# Fitting a minibinder to a Bacteroidota helix-turn-helix protein

A phenylalanine on one of the target's helices sat in the middle of this site, with leucines nearby and charged side chains around the rim. The target was a helix-turn-helix domain-containing protein from Bacteroidota, possibly just one domain of it, and the binder had 63 residues.

Target sequence: MDTLLGVYLDKLNINKAKVSRAIGIKRQRISDLCNKKNAKPSPEEYYKIVLATILLDNKSENEFNNSFDEVFPERPKVDFLSDSIHLSQESRFIRRHFLTQTTIEKEIKMSDGKISRLGSEDVKEVLAVELICFIEGLGLDVLKTFKEIYGDLVLSSDSED

Starting binder: NKEELFEEILSRFIRFLRYLRKKGRLSESLLSRLQERFLKIAKKFGDDYEEEAEKAFEEFMKE

A model of the two together, with the target as the first chain:
């Protein structure tokens, strides 16, 4: 059973071995993200895998921002600057989503089972969809922001041209 | 309510800043841009919320 990420990448004619070599992510990890419902990409994985696949399919990098509606169609789409964010229905939906994430963070710290008032050292890992949703909520361009975070993606095939 | 929503959004923003810093991916220019953008959001909620965000950023930078 393919994941929505896997379905999207198949439309781009992904060559998992070639992508794996180009970005340094193990082929089995890419396969798991495409085929296993419980495998969730990190922001860096999503950036590198999706962008590399787009570029290797000779598509514009601007297609990266078009991927979210296909891969994460049910993600919360909230503009934090919108006047409509004051509506009680949207507030309740956003709060429920954020509360679930906060609960997961507490469980992680408790399972570590330690004395520390930790802060930064025990920061929970973030999923691609979580960071994408937040950047969209800030009203920022996701591809541009990911480039600033992770740097431009350069493929050896492009340099050979 | 508005207050709870802002607190959740601010908490998530600080979480993402901590995540990026832990990964070594939070440059000064990126931090400045993200903070500036978030302060615009906080100001839309009100001056008290903007002040709260500024205090949270100061605390984050002391970490």
């Amino acid at each position: 059973m393919d994941t929505l990420l896997g379905v999207y990448l198949d439309k781009l004619n992904i060559n998992k071995a070639k992508v794996s070599r180009a970005i340094g992510i193990k082929r089995q990890r890419i396969s798991d993200l495409c085929n296993k419902k419980n495998a969730k990409p990190s922001p860096e994985e999503y950036y590198k895998i999706v962008l590399a696949t787009i570029l290797l399919d000779n598509k514009s990098e601007n297609e990266f921002n078009n991927s979210f509606d296909e891969v994460f169609p049910e993600r919360p789409k909230v503009d934090f600057l919108s006047d409509s964010i004051h509506l009680s229905q949207e507030s309740r939906f956003i709060r429920r989503h954020f509360l679930t994430q906060t609960t997961i963070e507490k469980e992680i710290k408790m399972s570590d089972g330690k004395i520390s008032r930790l802060g930064s050292e025990d920061v929970k890992e973030v999923l691609a969809v979580e960071l994408i949703c937040f950047i969209e909520g800030l009203g920022l361009d996701v591809l541009k922001t990911f480039k600033e975070i992770y740097g431009d993606l350069v493929l050896s095939s492009d340099s050979e041209d | 309510n508005k207050e709870e929503l802002f607190e959740e959004i601010l908490s998530r923003f600080i979480r993402f800043l901590r995540y990026l810093r832990k990964k070594g991916r939070l440059s000064e220019s990126l931090l400045s841009r993200l903070q500036e953008r978030f302060l615009k959001i906080a100001k839309k909620f009100g001056d008290d919320y903007e002040e709260e965000a500024e205090k949270a950023f100061e605390e984050f930078m002391k970490e």

The binder's first helix crossed that phenylalanine, F134, while its second ran past I149, L138 and L81. Below, substitutions are always in the binder, and residues numbered above 63 belong to the target. All structures and outcomes came from computer prediction, not from measurement.

## The first helix and the loop beyond it

Following N1→S/R15→F, the complex showed improved predicted binding. Position 1 had no steady contact either way. R15 had formed salt bridges with E105 and E130 but sat near the like-charged K124, whereas F15 lay against K106, V123 and V126. Covering those valines plausibly outweighed the lost salt bridges, which included two elsewhere. This design became the current lead.

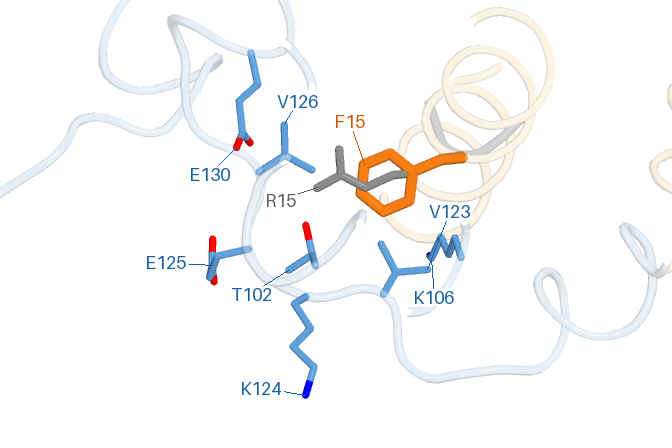
R15→F near target V123, K124, V126 and E130, with the old side chain gray, the new one orange and target residues blue. Only one of the repeated predictions is pictured each time, with dashes for its possible hydrogen bonds; the description keeps to bonds found in a majority of the models.

The predicted outcome for E8→H/Y19→L/R25→M/R33→N, relative to the current lead, was a large loss. No reliable binding arrangement emerged. Y19 had covered V123 and V126, while E8, loop residue R25 and R33 had paired with the target's R95, E44 and E148, respectively. Removing those charges together may have been too costly, though no single cause could be identified.

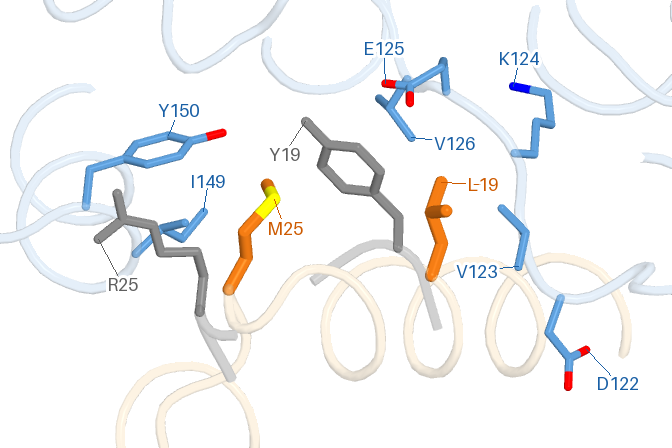
Y19→L and R25→M with target V123, V126, I149 and Y150.

With E4→S/F16→Y/F45→I/E63→Y, the binder was predicted to bind far worse. F16 had nestled among V126, E130, L131 and F134; Y16 lost L131, perhaps because its hydroxyl suited that greasy spot poorly. I45 only grazed I85, where F45 had rested on H86, and positions 4 and 63 made little contact. The binder also shifted, breaking its K44 salt bridge to D83.

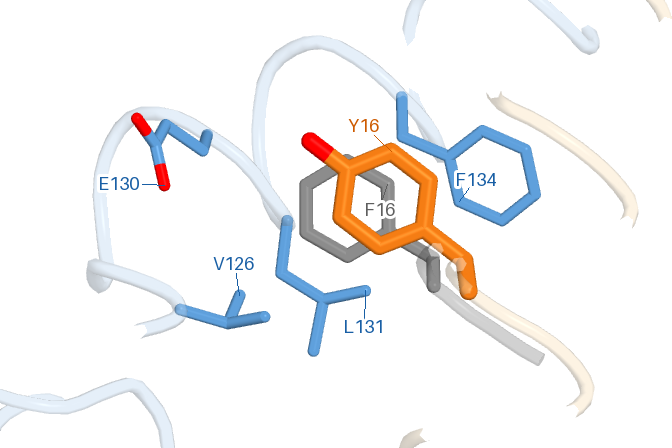
F16→Y among target V126, E130, L131 and F134.

## The hydrophobic floor around F134 and L138

F13→E/L20→V/R37→W/E63→D produced far looser predicted binding than the current lead. The binder could not be placed with confidence. F13 had touched F134, L20 had met I149, and R37 had stretched across L81, L138 and L140. A carboxylate against F134 was a likely problem, though the shorter valine or bulky tryptophan could also have contributed.

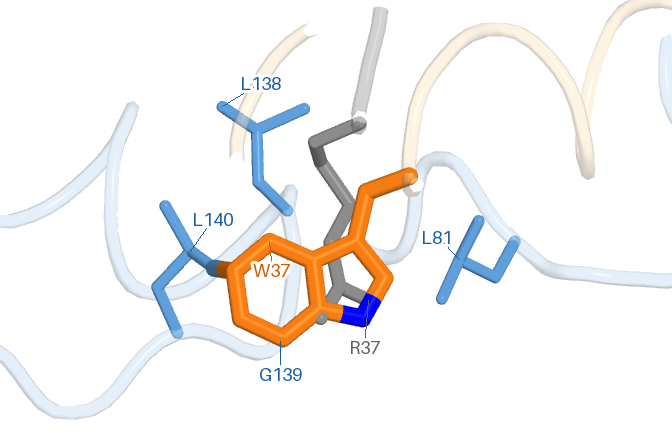
R37→W beside target L81, L138 and L140.

Following R37→A/K40→V, modelled binding improved. A37 kept only L140 from the arginine's contacts, while V40 settled against L81, which the lysine had merely brushed. The binder shifted, bringing F38 onto L138 and restoring the K23 salt bridge to E125. Small nonpolar side chains may have fitted this leucine-rich surface better than long charged ones. Both were carried forward.

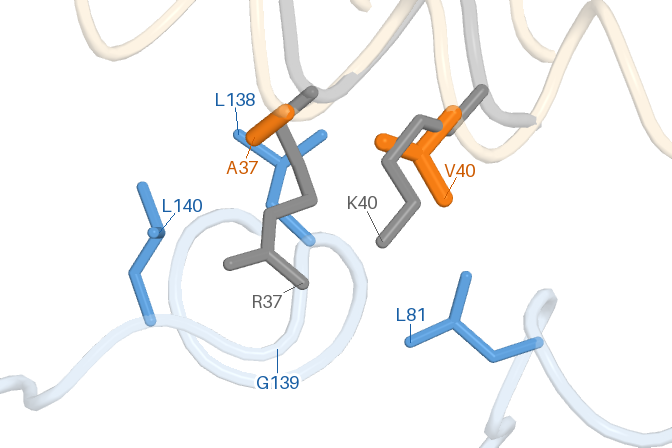
R37→A and K40→V facing target L81, L138 and L140.

For E7→N/R12→I/F13→V/K22→R, the computed outcome was a gain. R12 had leaned on L99, but I12 met S91 and F134. The smaller V13 kept F134 and gave up L138, while positions 7 and 22 contributed little contact. As the binder moved, R33 reached L140 and K144. Branched hydrophobic side chains sharing F134 offered a plausible explanation, and this became the current lead.

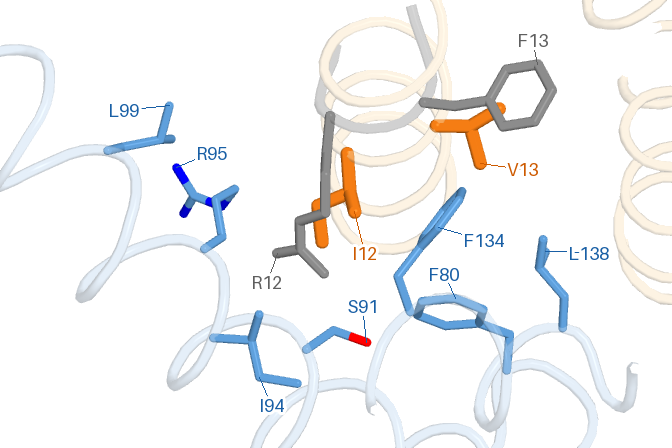
R12→I and F13→V near target S91, L99, F134 and L138.

## The loop beside the target's E44

With R25→E/A37→D, the binder was expected to bind far worse. No dependable complex was modelled. R25 had paired with the target's E44 while lying against I149 and Y150, so a glutamate there could have turned attraction into repulsion. Aspartate at 37 also put a charge where alanine had touched L140, and either might have been enough.

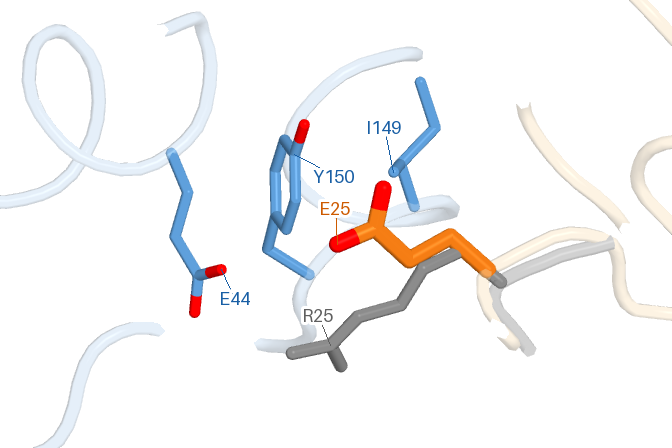
R25→E overlaid on the earlier design's pose, with target E44, I149 and Y150.

E8→D/R25→Y gave looser predicted binding than the current lead. The shorter D8 still paired with R95. Y25 kept I149 and Y150 but lost the salt bridge to the target's E44. This suggested that positive charge helped at 25, although the effect of shortening position 8 could not be separated out.

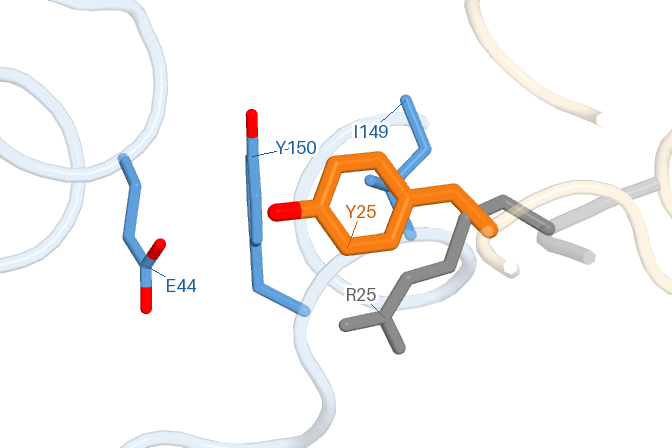
R25→Y beside target E44, I149 and Y150.

## Along the first helix, from F134 to I149

Following I12→K/L20→Q, predicted binding was severely impaired. There was no trustworthy arrangement to inspect. Both substitutions made a hydrophobic contact polar, one against S91 and F134 and the other against I149. Earlier leads had accommodated arginine at 12, so positive charge there was not a sufficient explanation; the neighboring V13 or the loss of L20 may have mattered.

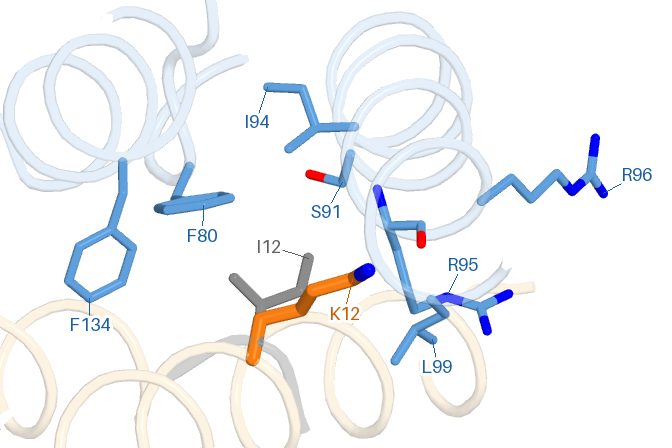
I12→K overlaid on the earlier design's pose, near target S91, R95 and F134.

The modelled result of I12→E/F16→M/L34→Y/K44→F was a large loss against the current lead. The binder's position was left uncertain. I12 and F16 had both covered F134, L34 had skimmed L138 and L140, and the binder's K44 had hydrogen-bonded to the L81 backbone. Phenylalanine could not supply that bond, and the cover over F134 probably suffered too.

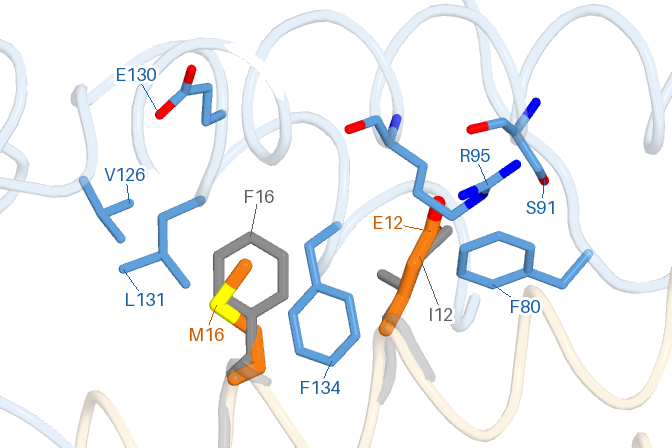
I12→E and F16→M overlaid on the earlier design's pose, with target S91, V126, L131 and F134.

With F16→W/R25→K, the binder was predicted to bind about equally well. W16 preserved the contacts with V126, E130, L131 and F134, suggesting room for a larger aromatic. K25 kept I149 but lost Y150 and the salt bridge to the target's E44. That bridge therefore seemed dispensable here, with the positive charge retained. The current lead stayed in place.

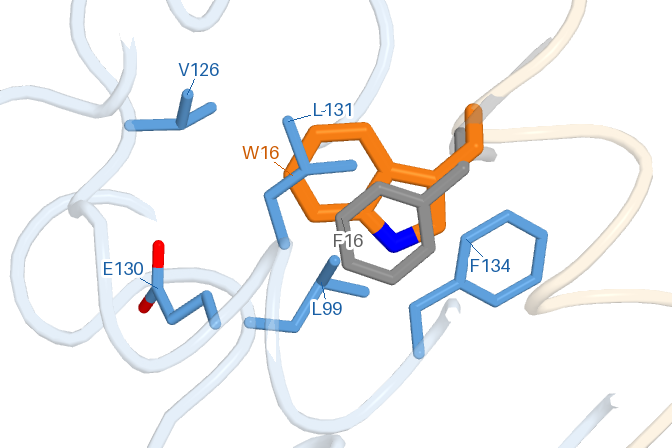
F16→W among target V126, E130, L131 and F134.

E8→S/F15→Y/L20→E/R25→L produced far looser computed binding. No convincing complex formed in the prediction. The substitutions removed the charges facing the target's R95 and E44, added a hydroxyl to the ring that by now touched F98 and V126, and replaced the leucine against I149 with an acid. Burying that acid looked costly, but was not tested alone.

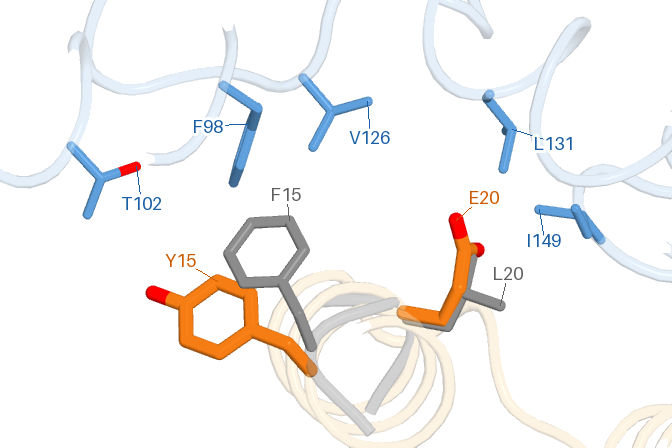
F15→Y and L20→E overlaid on the earlier design's pose, with target F98, V126 and I149.

## The second helix and the F80 loop

Following L5→M/R33→G, predicted binding was essentially unchanged. M5 touched I85 instead of L87. R33 had contacted L140 and K144, hydrogen-bonded to T145 and paired with E148, and glycine kept none of this. The contacts did not readily explain such tolerance, though relief of repulsion from K144 may have offset some loss. Neither substitution was kept.

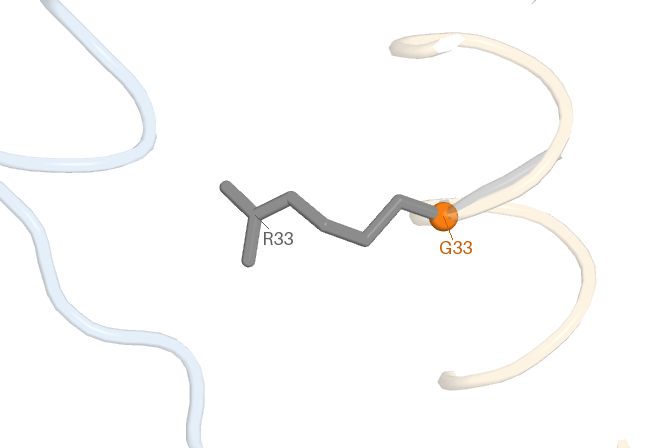
R33→G, with the old binder overlaid on the new pose and no target residue near enough to draw.

For I9→V/I41→E, the predicted outcome was a loss. V9 still reached F80, but E41 retained only L81 from the isoleucine's cluster of F80, L81 and L138. The binder shifted, with F38 moving onto L81 and L138 while the E8–R95 and I12–F134 contacts disappeared. A charge in that hydrophobic cluster was the likelier cause.

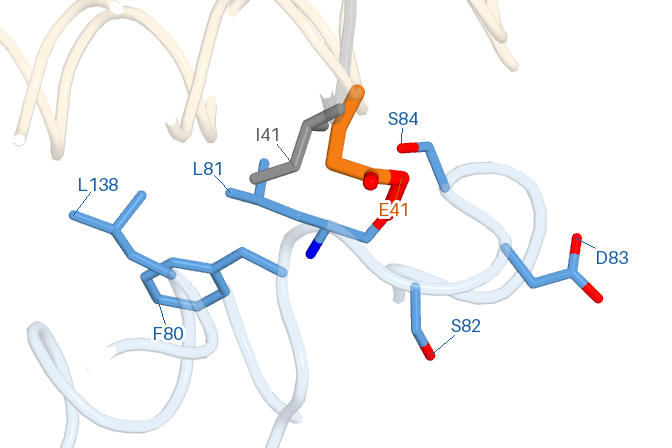
I41→E beside target F80, L81, D83 and L138.

## The flanks at F98 and E148

With V13→F/F15→N/Y19→F/V40→K, the binder was expected to bind far worse. F13 regained L138, F19 kept V126, and position 40 stayed marginal to L81. N15, however, left F98 and V126 and only grazed L99 and T102, while F16 lost E130. Earlier leads had carried both F13 and K40, so suspicion fell mainly on losing the ring at 15.

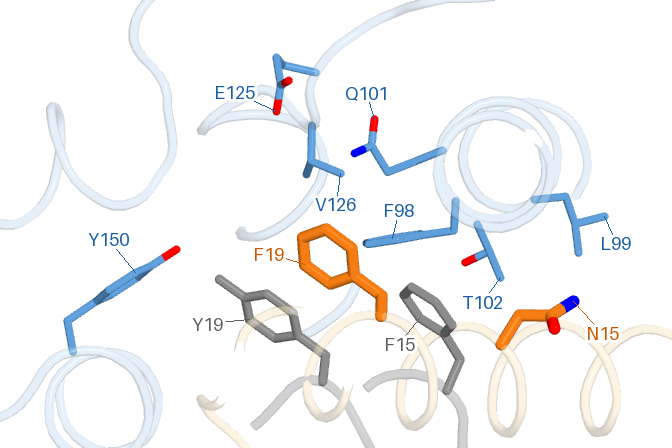
Y19→F and F15→N near target F98, L99, T102 and V126.

E8→D/L30→A/R33→P/V40→L produced far looser modelled binding than the current lead. This time D8 lost R95 and lay against L99. A30 still met E148 and I149, P33 kept just a faint touch on L140, and L40 had no steady partner. Since glycine had been tolerated at 33, distortion of the helix by proline seemed likelier than the missing arginine contacts.

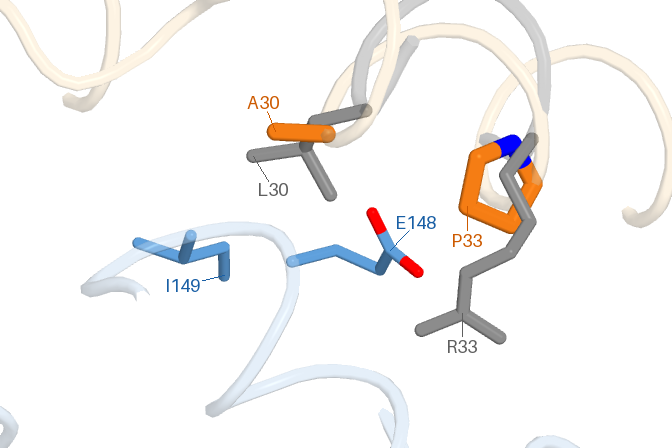
R33→P and L30→A near target E148 and I149, with the old binder overlaid on the new pose.

Following L5→E/F15→L/F16→Q/I41→L, predicted binding was severely impaired. E5 loosened its hold on L87, and L15 left F98 and V126 for a slight touch on L99. Q16 reached F98 and F134 but lost V126, E130 and L131. L41 lost L138, and I12 came off F134. Removing both aromatic rings probably hollowed out the center of the interface.

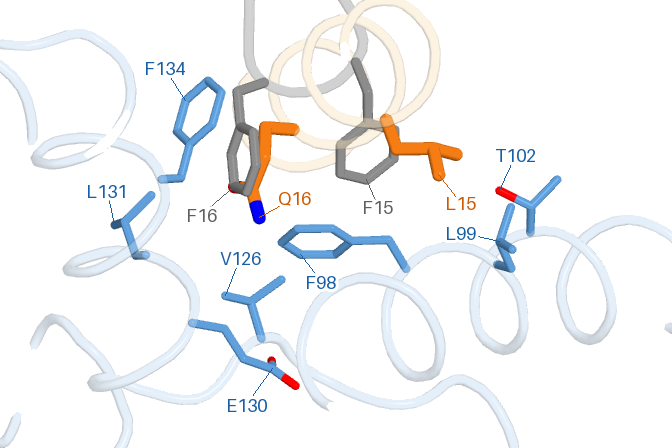
F16→Q and F15→L among target F98, V126, L131 and F134.

## What this target wants

The best design carried N1→S/E7→N/R12→I/F13→V/R15→F/K22→R/R37→A/K40→V. It had a confidently modelled interface and was predicted to bind far better than the starting binder.

Its sequence: SKEELFNEILSIVIFFLRYLRRKGRLSESLLSRLQEAFLVIAKKFGDDYEEEAEKAFEEFMKE

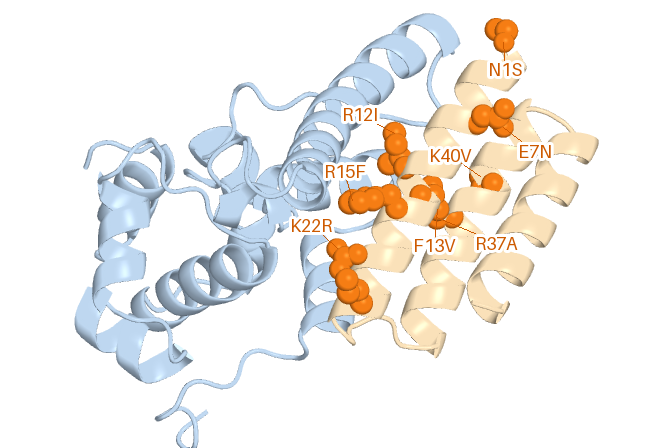
The whole final complex, with the target pale blue, the binder pale orange and side chains that differ from the start as orange spheres.

The predictions favored a hydrophobic face on the first helix: isoleucine at 12 and valine at 13 over F134, phenylalanine at 15 against F98 and V126, phenylalanine or tryptophan at 16 reaching L131, and leucine at 20 against I149. On the second helix, they favored alanine at 37 by L140, valine at 40 near L81, and isoleucine at 41 spanning F80, L81 and L138.

At the rim, they favored keeping glutamate at 8 opposite R95 and a positive side chain at 25 near the target's E44. R33 appeared replaceable despite its many contacts.

Most substitutions came in groups, so these preferences remain inferences. The predictions argued against acids at 12, 13, 20, 25, 37 and 41, against small or more polar replacements for the phenylalanines at 15 and 16, and against proline within the second helix.